Client: What surface does this minibinder cover on its target, a DUF943 family protein from Proteus mirabilis?

Target: TYTTSILVEDFTITDYGKIIWWKNNQDVLDKKYDLFKNKNSLFLISIWNYGDGYLEEGKYDRLCFTEIKSNKKCIEKDKVMSIMYSLNEEEIRIGNSAYIKDKNGSFIKKDKDTNTTITVVPNA

Starting binder: GFRVNRRRRPGFDANDPRYRLVLREYPYIDDDDIYIFVFFNPDTGEYVVIVFIDEGVYVYRFRR

Folding the sequences together gives this model.
């Protein structure tokens, strides 16, 4: 099991745009950074806004990267989205919404209020 | 572009054939993304609880 944090700049604001971005970029990112090395395990990919860049730890809850050799090794916690992989299942979370991939590769929205308003990202 | 920071922690191998997934729960608590998995080893009676919280992963082991 493991986690990977990806820091982004100037990111699209809509759920649809974020899912399309992930769909279009995940292979390039995996080739470059080996994101899915243990694909059959449990792992979480978290995407955060880079914001004002790396800051000192400070007194408030910041996301800090111990692998960075600097006292400026933290960012403000401004989450864009997360992708949870569990035993060949993929779930994307954006805010309070969750999206799963169906057998055809399209993303279907899961909703706490049950009866799904399906926002489908086609596998085309 | 992009900046990638990896945080690998010693953890549980979810494909270990000695363990079976017995619970998967994704609660919504405030603005936290929380993912909970419980695995069970029927040979030893061991439970392994894995909790993902935002950027972290935590592994707890116990036996009844």
């Amino acid at each position: 099991t493991y986690t990977t944090s990806i820091l982004v700049e100037d990111f699209t604001i809509t759920d649809y745009g974020k899912i399309i971005w992930w769909k279009n970029n995940q292979d390039v990112l995996d080739k470059k950074y080996d994101l899915f090395k243990n694909k059959n395990s449990l792992f979480l990919i978290s995407i955060w806004n880079y914001g004002d860049g790396y800051l000192e730890e400070g007194k408030y809850d910041r996301l800090c990267f111990t692998e960075i050799k600097s006292n400026k090794k933290c960012i403000e916690k401004d989450k864009v989205m997360s992708i949870m992989y569990s035993l060949n299942e993929e779930e994307i979370r954006i805010g309070n919404s969750a999206y799963i991939k169906d057998k055809n590769g399209s993303f279907i929205k899961k909703d706490k209020d049950t009866n799904t308003t399906i926002t489908v990202v086609p596998n085309a | 572009g992009f900046r990638v920071n990896r945080r690998r922690r010693p953890g549980f191998d979810a494909n270990d054939p000695r363990y079976r997934l017995v619970l998967r729960e994704y609660p919504y608590i405030d603005d936290d993304d929380i993912y909970i998995f419980v695995f069970f080893n029927p040979d030893t009676g061991e439970y392994v609880v894995i909790v993902f919280i935002d950027e972290g992963v935590y592994v707890y082991r116990f036996r009844r």

Consultant: Mostly beta strands, including the N-terminal one, plus nearby loops and helices. The structures are models, and every verdict on binding is computed from them rather than measured.

Client: With the starting binder as the working design, what do Asp33Phe and Asp54Tyr do?

Consultant: The predicted effect is negative. Both binder aspartates form salt bridges with target Lys79, which aromatic rings cannot replace. Lost charge pairing may be the cause, but the mutant cannot be placed reliably.

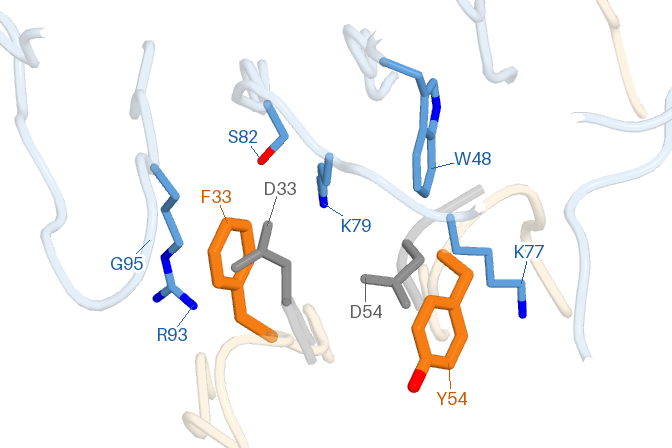
Asp33Phe and Asp54Tyr near target Trp48 and Lys79, with old side chains gray, new ones orange and target residues blue. The close-ups each come from a single predicted structure, whose polar contacts are dashed; the text counts only contacts that most of the models share.

Client: What about Ile34Glu with Tyr35Gln?

Consultant: They are predicted to be harmless. Binder position 34 hardly reaches the target. Binder Tyr35 lies against target Leu44, Met84 and Arg93 and hydrogen-bonds to Ser82; glutamine keeps only Met84. New contacts elsewhere with target Glu91 may compensate.

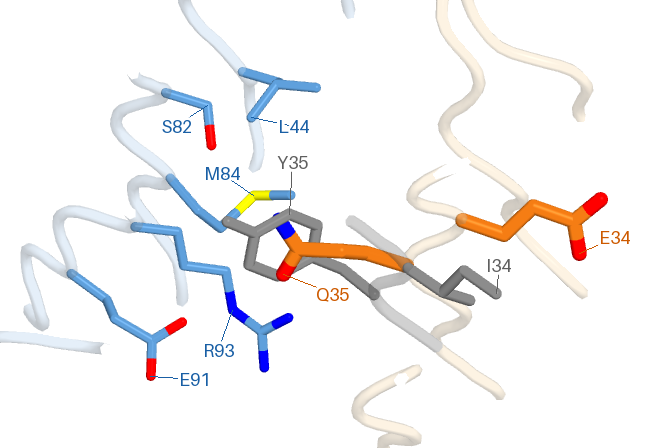
Tyr35Gln and Ile34Glu beside target Leu44, Met84 and Arg93.

Client: And Arg3Pro, Tyr35Leu, Ile50Glu and Phe52Tyr?

Consultant: This is a far poorer predicted binder, with no dependable placement. Proline lacks the amide hydrogen for strand pairing, a possible problem opposite target Leu7, while glutamate brings charge toward target Leu42. No single edit can be blamed.

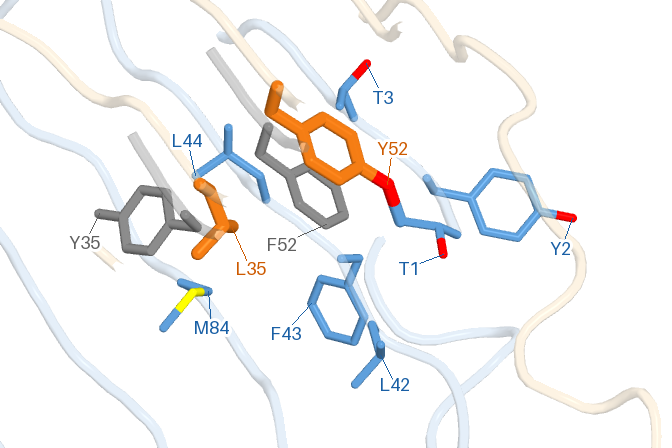
Phe52Tyr and Tyr35Leu near target Leu42, Leu44 and Met84.

Client: How do Arg7Gly and Phe39Tyr fare?

Consultant: The predicted effect is neutral. Glycine loses arginine's hydrogen bond to target Cys64 but keeps the backbone pairing with Thr3. Tyrosine covers target Leu42 as phenylalanine does.

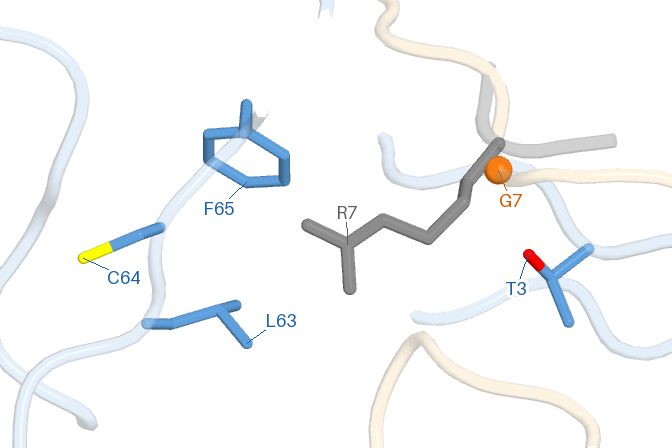
Arg7Gly beside target Thr3 and Cys64.

Client: What of Phe52Gly with Glu55Thr?

Consultant: The pair is predicted to be very harmful. Binder Phe52, in the fourth strand, fills a patch including target Leu42, Leu44 and Met84, while binder Glu55 touches target Leu63. Removing the ring probably leaves a hydrophobic gap, though the edits come together and the mutant's placement is uncertain.

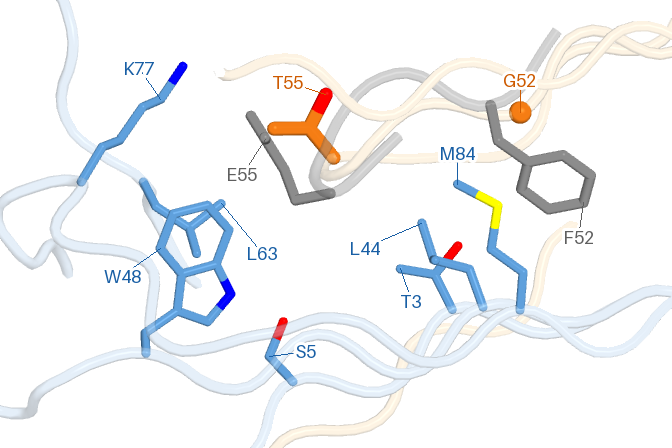
Phe52Gly and Glu55Thr near target Leu44, Leu63 and Met84.

Client: And Asn5His with Arg9Asn?

Consultant: The predicted effect is positive, and this becomes the working design. Histidine keeps asparagine's contacts, adds packing against target Leu7 and Ile68, and hydrogen-bonds to Tyr54 and Glu67. Binder Asn9 pairs its backbone with target Thr1, which arginine only grazes. Broader packing and longer strand pairing could both contribute.

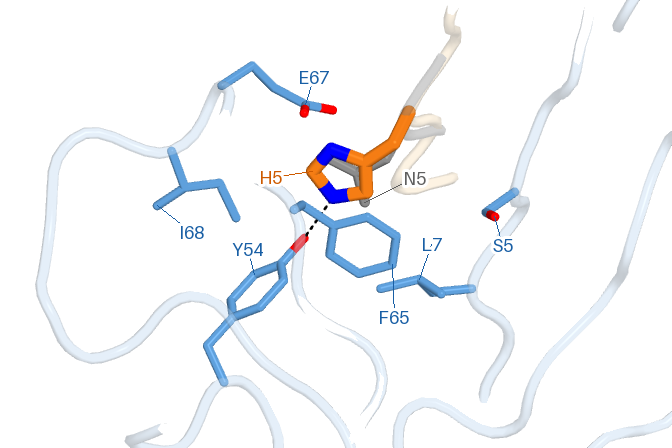
Asn5His among target Tyr54, Phe65, Glu67 and Ile68.

Client: What do Arg3Asp and Arg8Phe do?

Consultant: Predicted binding hardly moves. Aspartate keeps the backbone pairing with target Leu7 and trades packing against Tyr50 and Tyr54 for a hydrogen bond to Tyr54. Phenylalanine still rests on target Tyr2, without arginine's hydrogen bond.

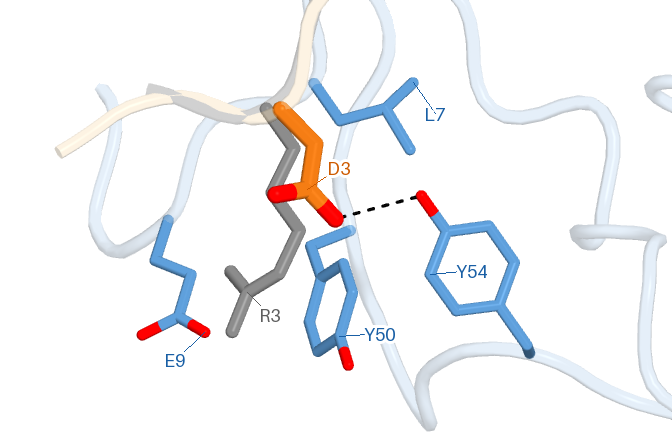
Arg3Asp near target Leu7, Tyr50 and Tyr54.

Client: How about Asn9Gln and Arg24Lys?

Consultant: These conservative edits are predicted to be harmless. Glutamine preserves the pairing with target Thr1. Lysine keeps the salt bridge to target Glu89, though the hydrogen bond to Ser86 goes.

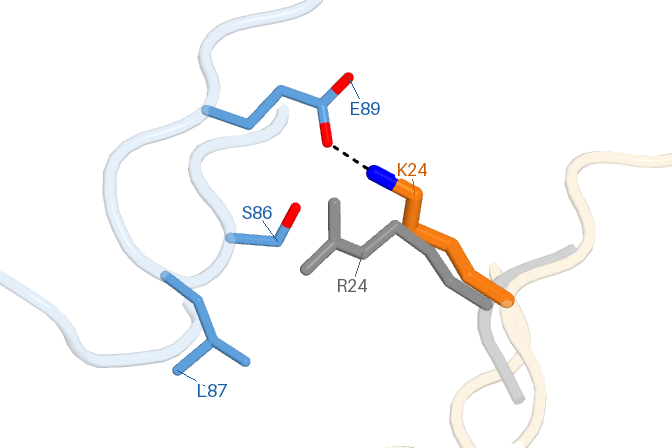
Arg24Lys beside target Ser86 and Glu89.

Client: And Phe37Tyr with Phe39Arg?

Consultant: The predicted effect is strongly negative. Both third-strand phenylalanines cover target Leu42. Their replacements leave it, tyrosine bonding to target Glu91 and Arg93, arginine to Glu89, and the binder shifts. These polar contacts apparently cannot repay the lost hydrophobic cover.

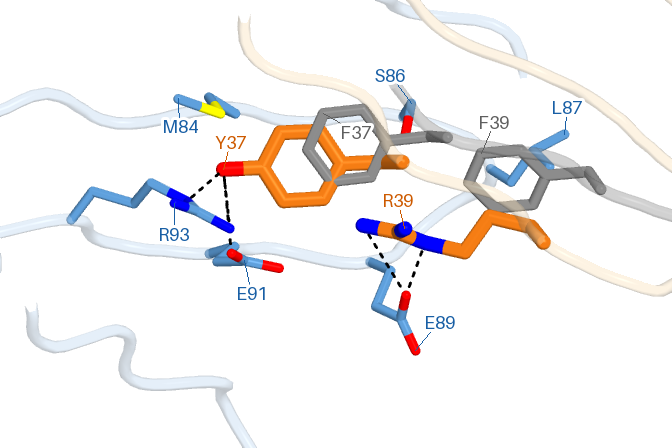
Phe37Tyr and Phe39Arg near target Met84, Glu89 and Glu91, with the old binder overlaid on the new pose.

Client: What happens with Arg3His and His5Phe?

Consultant: The prediction stays level. Binder His3 retains arginine's packing and adds a hydrogen bond to target Tyr54. Phenylalanine keeps most packing at position 5 but cannot hydrogen-bond to target Tyr54 or Glu67. Gain and loss may cancel.

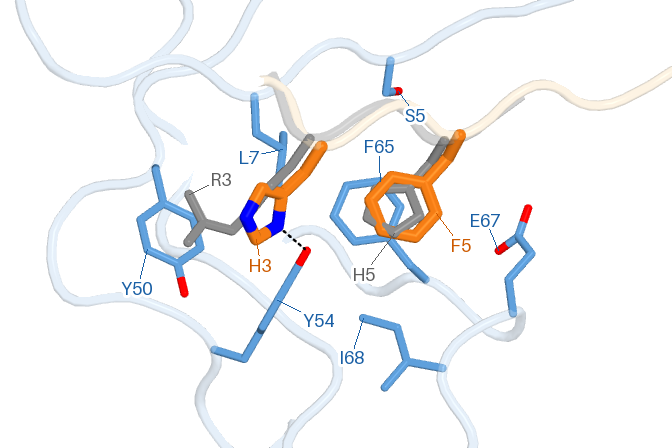
His5Phe and Arg3His near target Tyr50, Tyr54 and Glu67.

Client: And Glu25Arg with Asp32Ile?

Consultant: They are predicted to be harmless. Binder Glu25 touches target Ile118, and binder Asp32 just brushes target Arg93. Neither replacement makes lasting contact, suggesting both positions are peripheral.

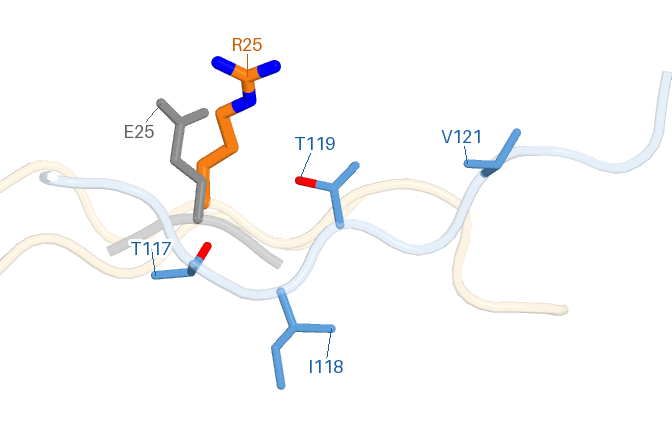
Glu25Arg near target Ile118.

Client: What about Arg3Asn, Arg7Glu, Ala14Ile and Leu23His?

Consultant: That mutant is a poorer predicted binder. Backbone pairing survives at binder positions 3 and 7, isoleucine adds contacts, and position 23 stays disengaged. Asparagine loses target Tyr50 and Tyr54 without the hydrogen bond that aspartate makes there, which may matter, though the cause is not isolated.

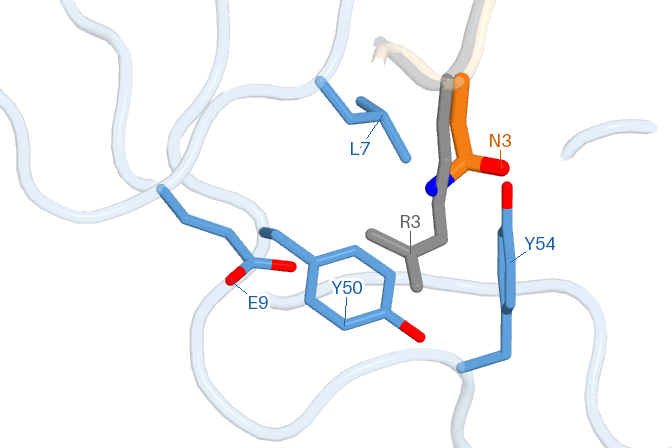
Arg3Asn beside target Leu7, Tyr50 and Tyr54.

Client: How do Val4Trp and Phe12Tyr fare?

Consultant: Together they are predicted to be harmful. Tryptophan meets the same target residues as valine, Ile6 and Tyr33, so its bulk finds no new partner. Binder position 12 loses its backbone hydrogen bond to target Thr1, but harmless mutants lose that too. The contacts leave this result unexplained.

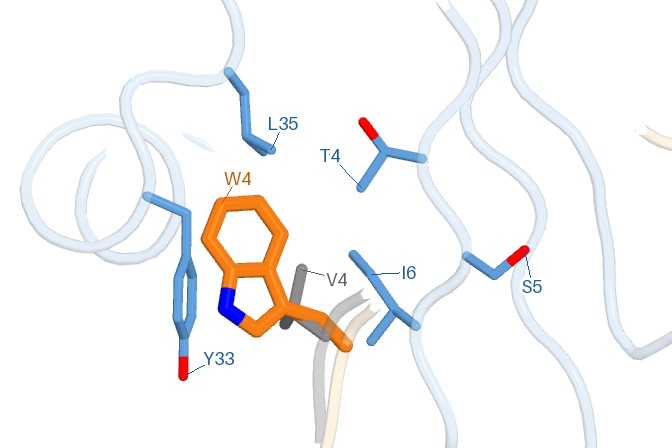
Val4Trp beside target Ile6 and Tyr33.

Client: And Arg3His, Glu25Arg, Pro27Leu and Asp43Arg?

Consultant: This is a better predicted binder, and all four edits enter the working design. Histidine again hydrogen-bonds to target Tyr54. The other new residues make no stable contact, and proline's backbone bond to target Arg93 disappears. Since Arg3His and Glu25Arg also occur in neutral mutants, the source of the gain is unclear.

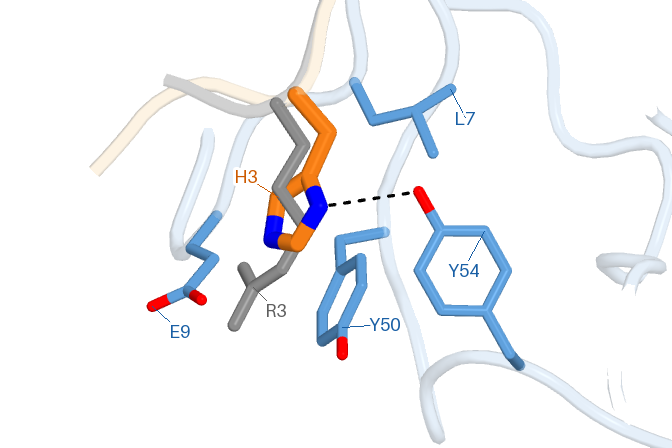
Arg3His near target Leu7, Tyr50 and Tyr54.

Client: What of His5Trp, Asp13Leu, Arg24Gln and Tyr35Ile?

Consultant: The set is predicted to be harmless. Tryptophan keeps the hydrogen bond to target Tyr54 and much of histidine's packing, leucine reaches target Asn40, and isoleucine still covers target Leu44 and Met84. Glutamine gives up the salt bridge to target Glu89, which seems dispensable here.

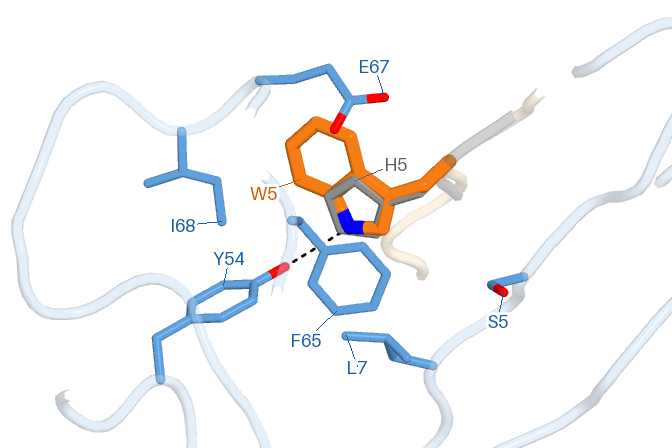
His5Trp among target Tyr54, Phe65 and Ile68.

Client: How about Ile50Val with Gly56Asp?

Consultant: The pair is predicted to be helpful and joins the working design. Valine touches target Leu42 as isoleucine does, while position 56 has no regular partner before or after. Elsewhere, binder Asn9 and Glu55 gain hydrogen bonds to target Thr3 and Ser5 respectively, so the benefit may be indirect.

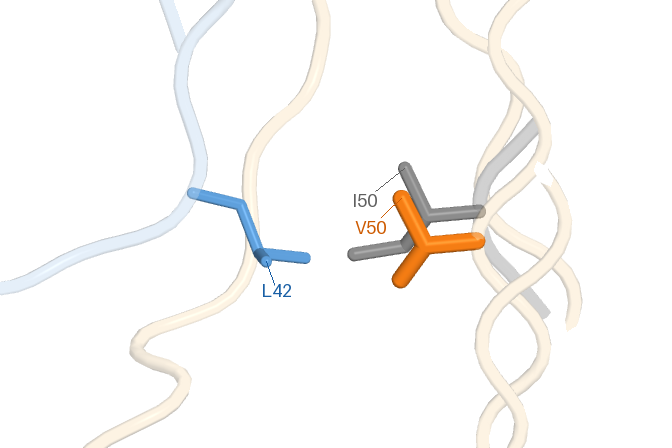
Ile50Val beside target Leu42.

Client: And His5Asn, Asp13Leu, Arg24Glu and Phe37Val?

Consultant: The predicted effect is sharply negative. Asparagine loses target Leu7, Glu67 and Ile68, and valine keeps target Leu42 but falls short of Met84 and Ser86. Glutamate forfeits the salt bridge to target Glu89 and might repel it. Leucine again reaches target Asn40. Several losses probably add up.

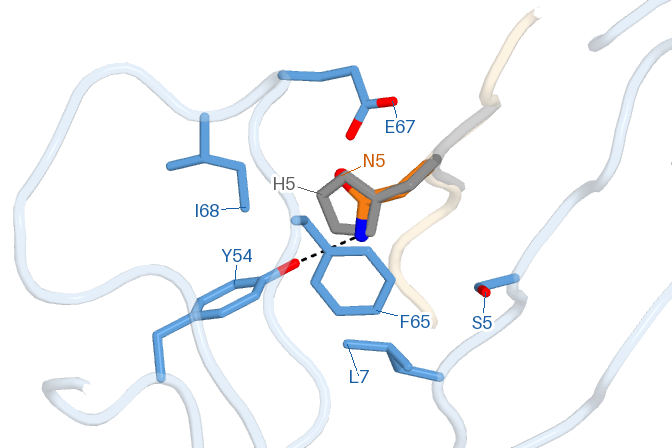
His5Asn near target Tyr54, Phe65, Glu67 and Ile68.

Client: Which design comes out best?

Consultant: The one carrying Arg3His, Asn5His, Arg9Asn, Glu25Arg, Pro27Leu, Asp43Arg, Ile50Val and Gly56Asp. It is a far better predicted binder than the start, with a confidently modelled interface.

Its sequence: GFHVHRRRNPGFDANDPRYRLVLRRYLYIDDDDIYIFVFFNPRTGEYVVVVFIDEDVYVYRFRR

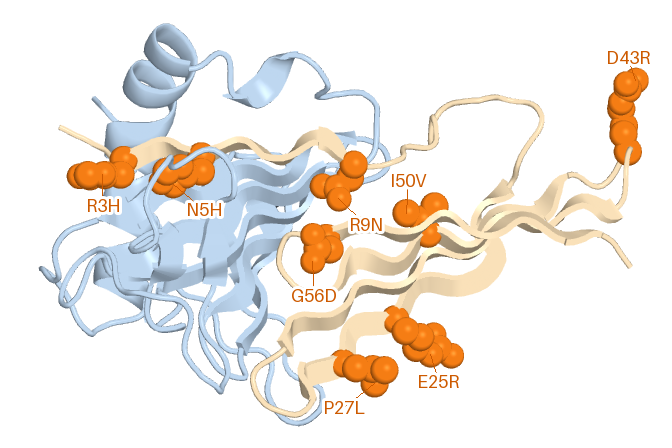
The final complex, with the target pale blue, the binder pale orange and side chains that differ from the start as orange spheres.

Client: So what does this target want from a binder?

Consultant: The predictions favor a first strand whose positions 3, 5, 7 and 9 pair with the backbone of the target's N-terminal strand. Histidine suits binder position 3, beside target Tyr54, although it is not the only option. Position 5 does well with a ring, whether histidine, phenylalanine or tryptophan, while valine suffices at 4.

They also favor hydrophobic cover over target Leu42, Leu44 and Met84: phenylalanines at binder positions 37 and 52, an aromatic at 39, and valine or isoleucine at 50. Position 35 is more forgiving. Aspartates at binder positions 33 and 54 complement target Lys79.

They disfavor mutants that remove those acids, shrink the central phenylalanines or make that patch markedly more polar. Proline at 3, tryptophan at 4 and glutamate at 24 also deserve caution, though each of these warnings rests on edits made in combination.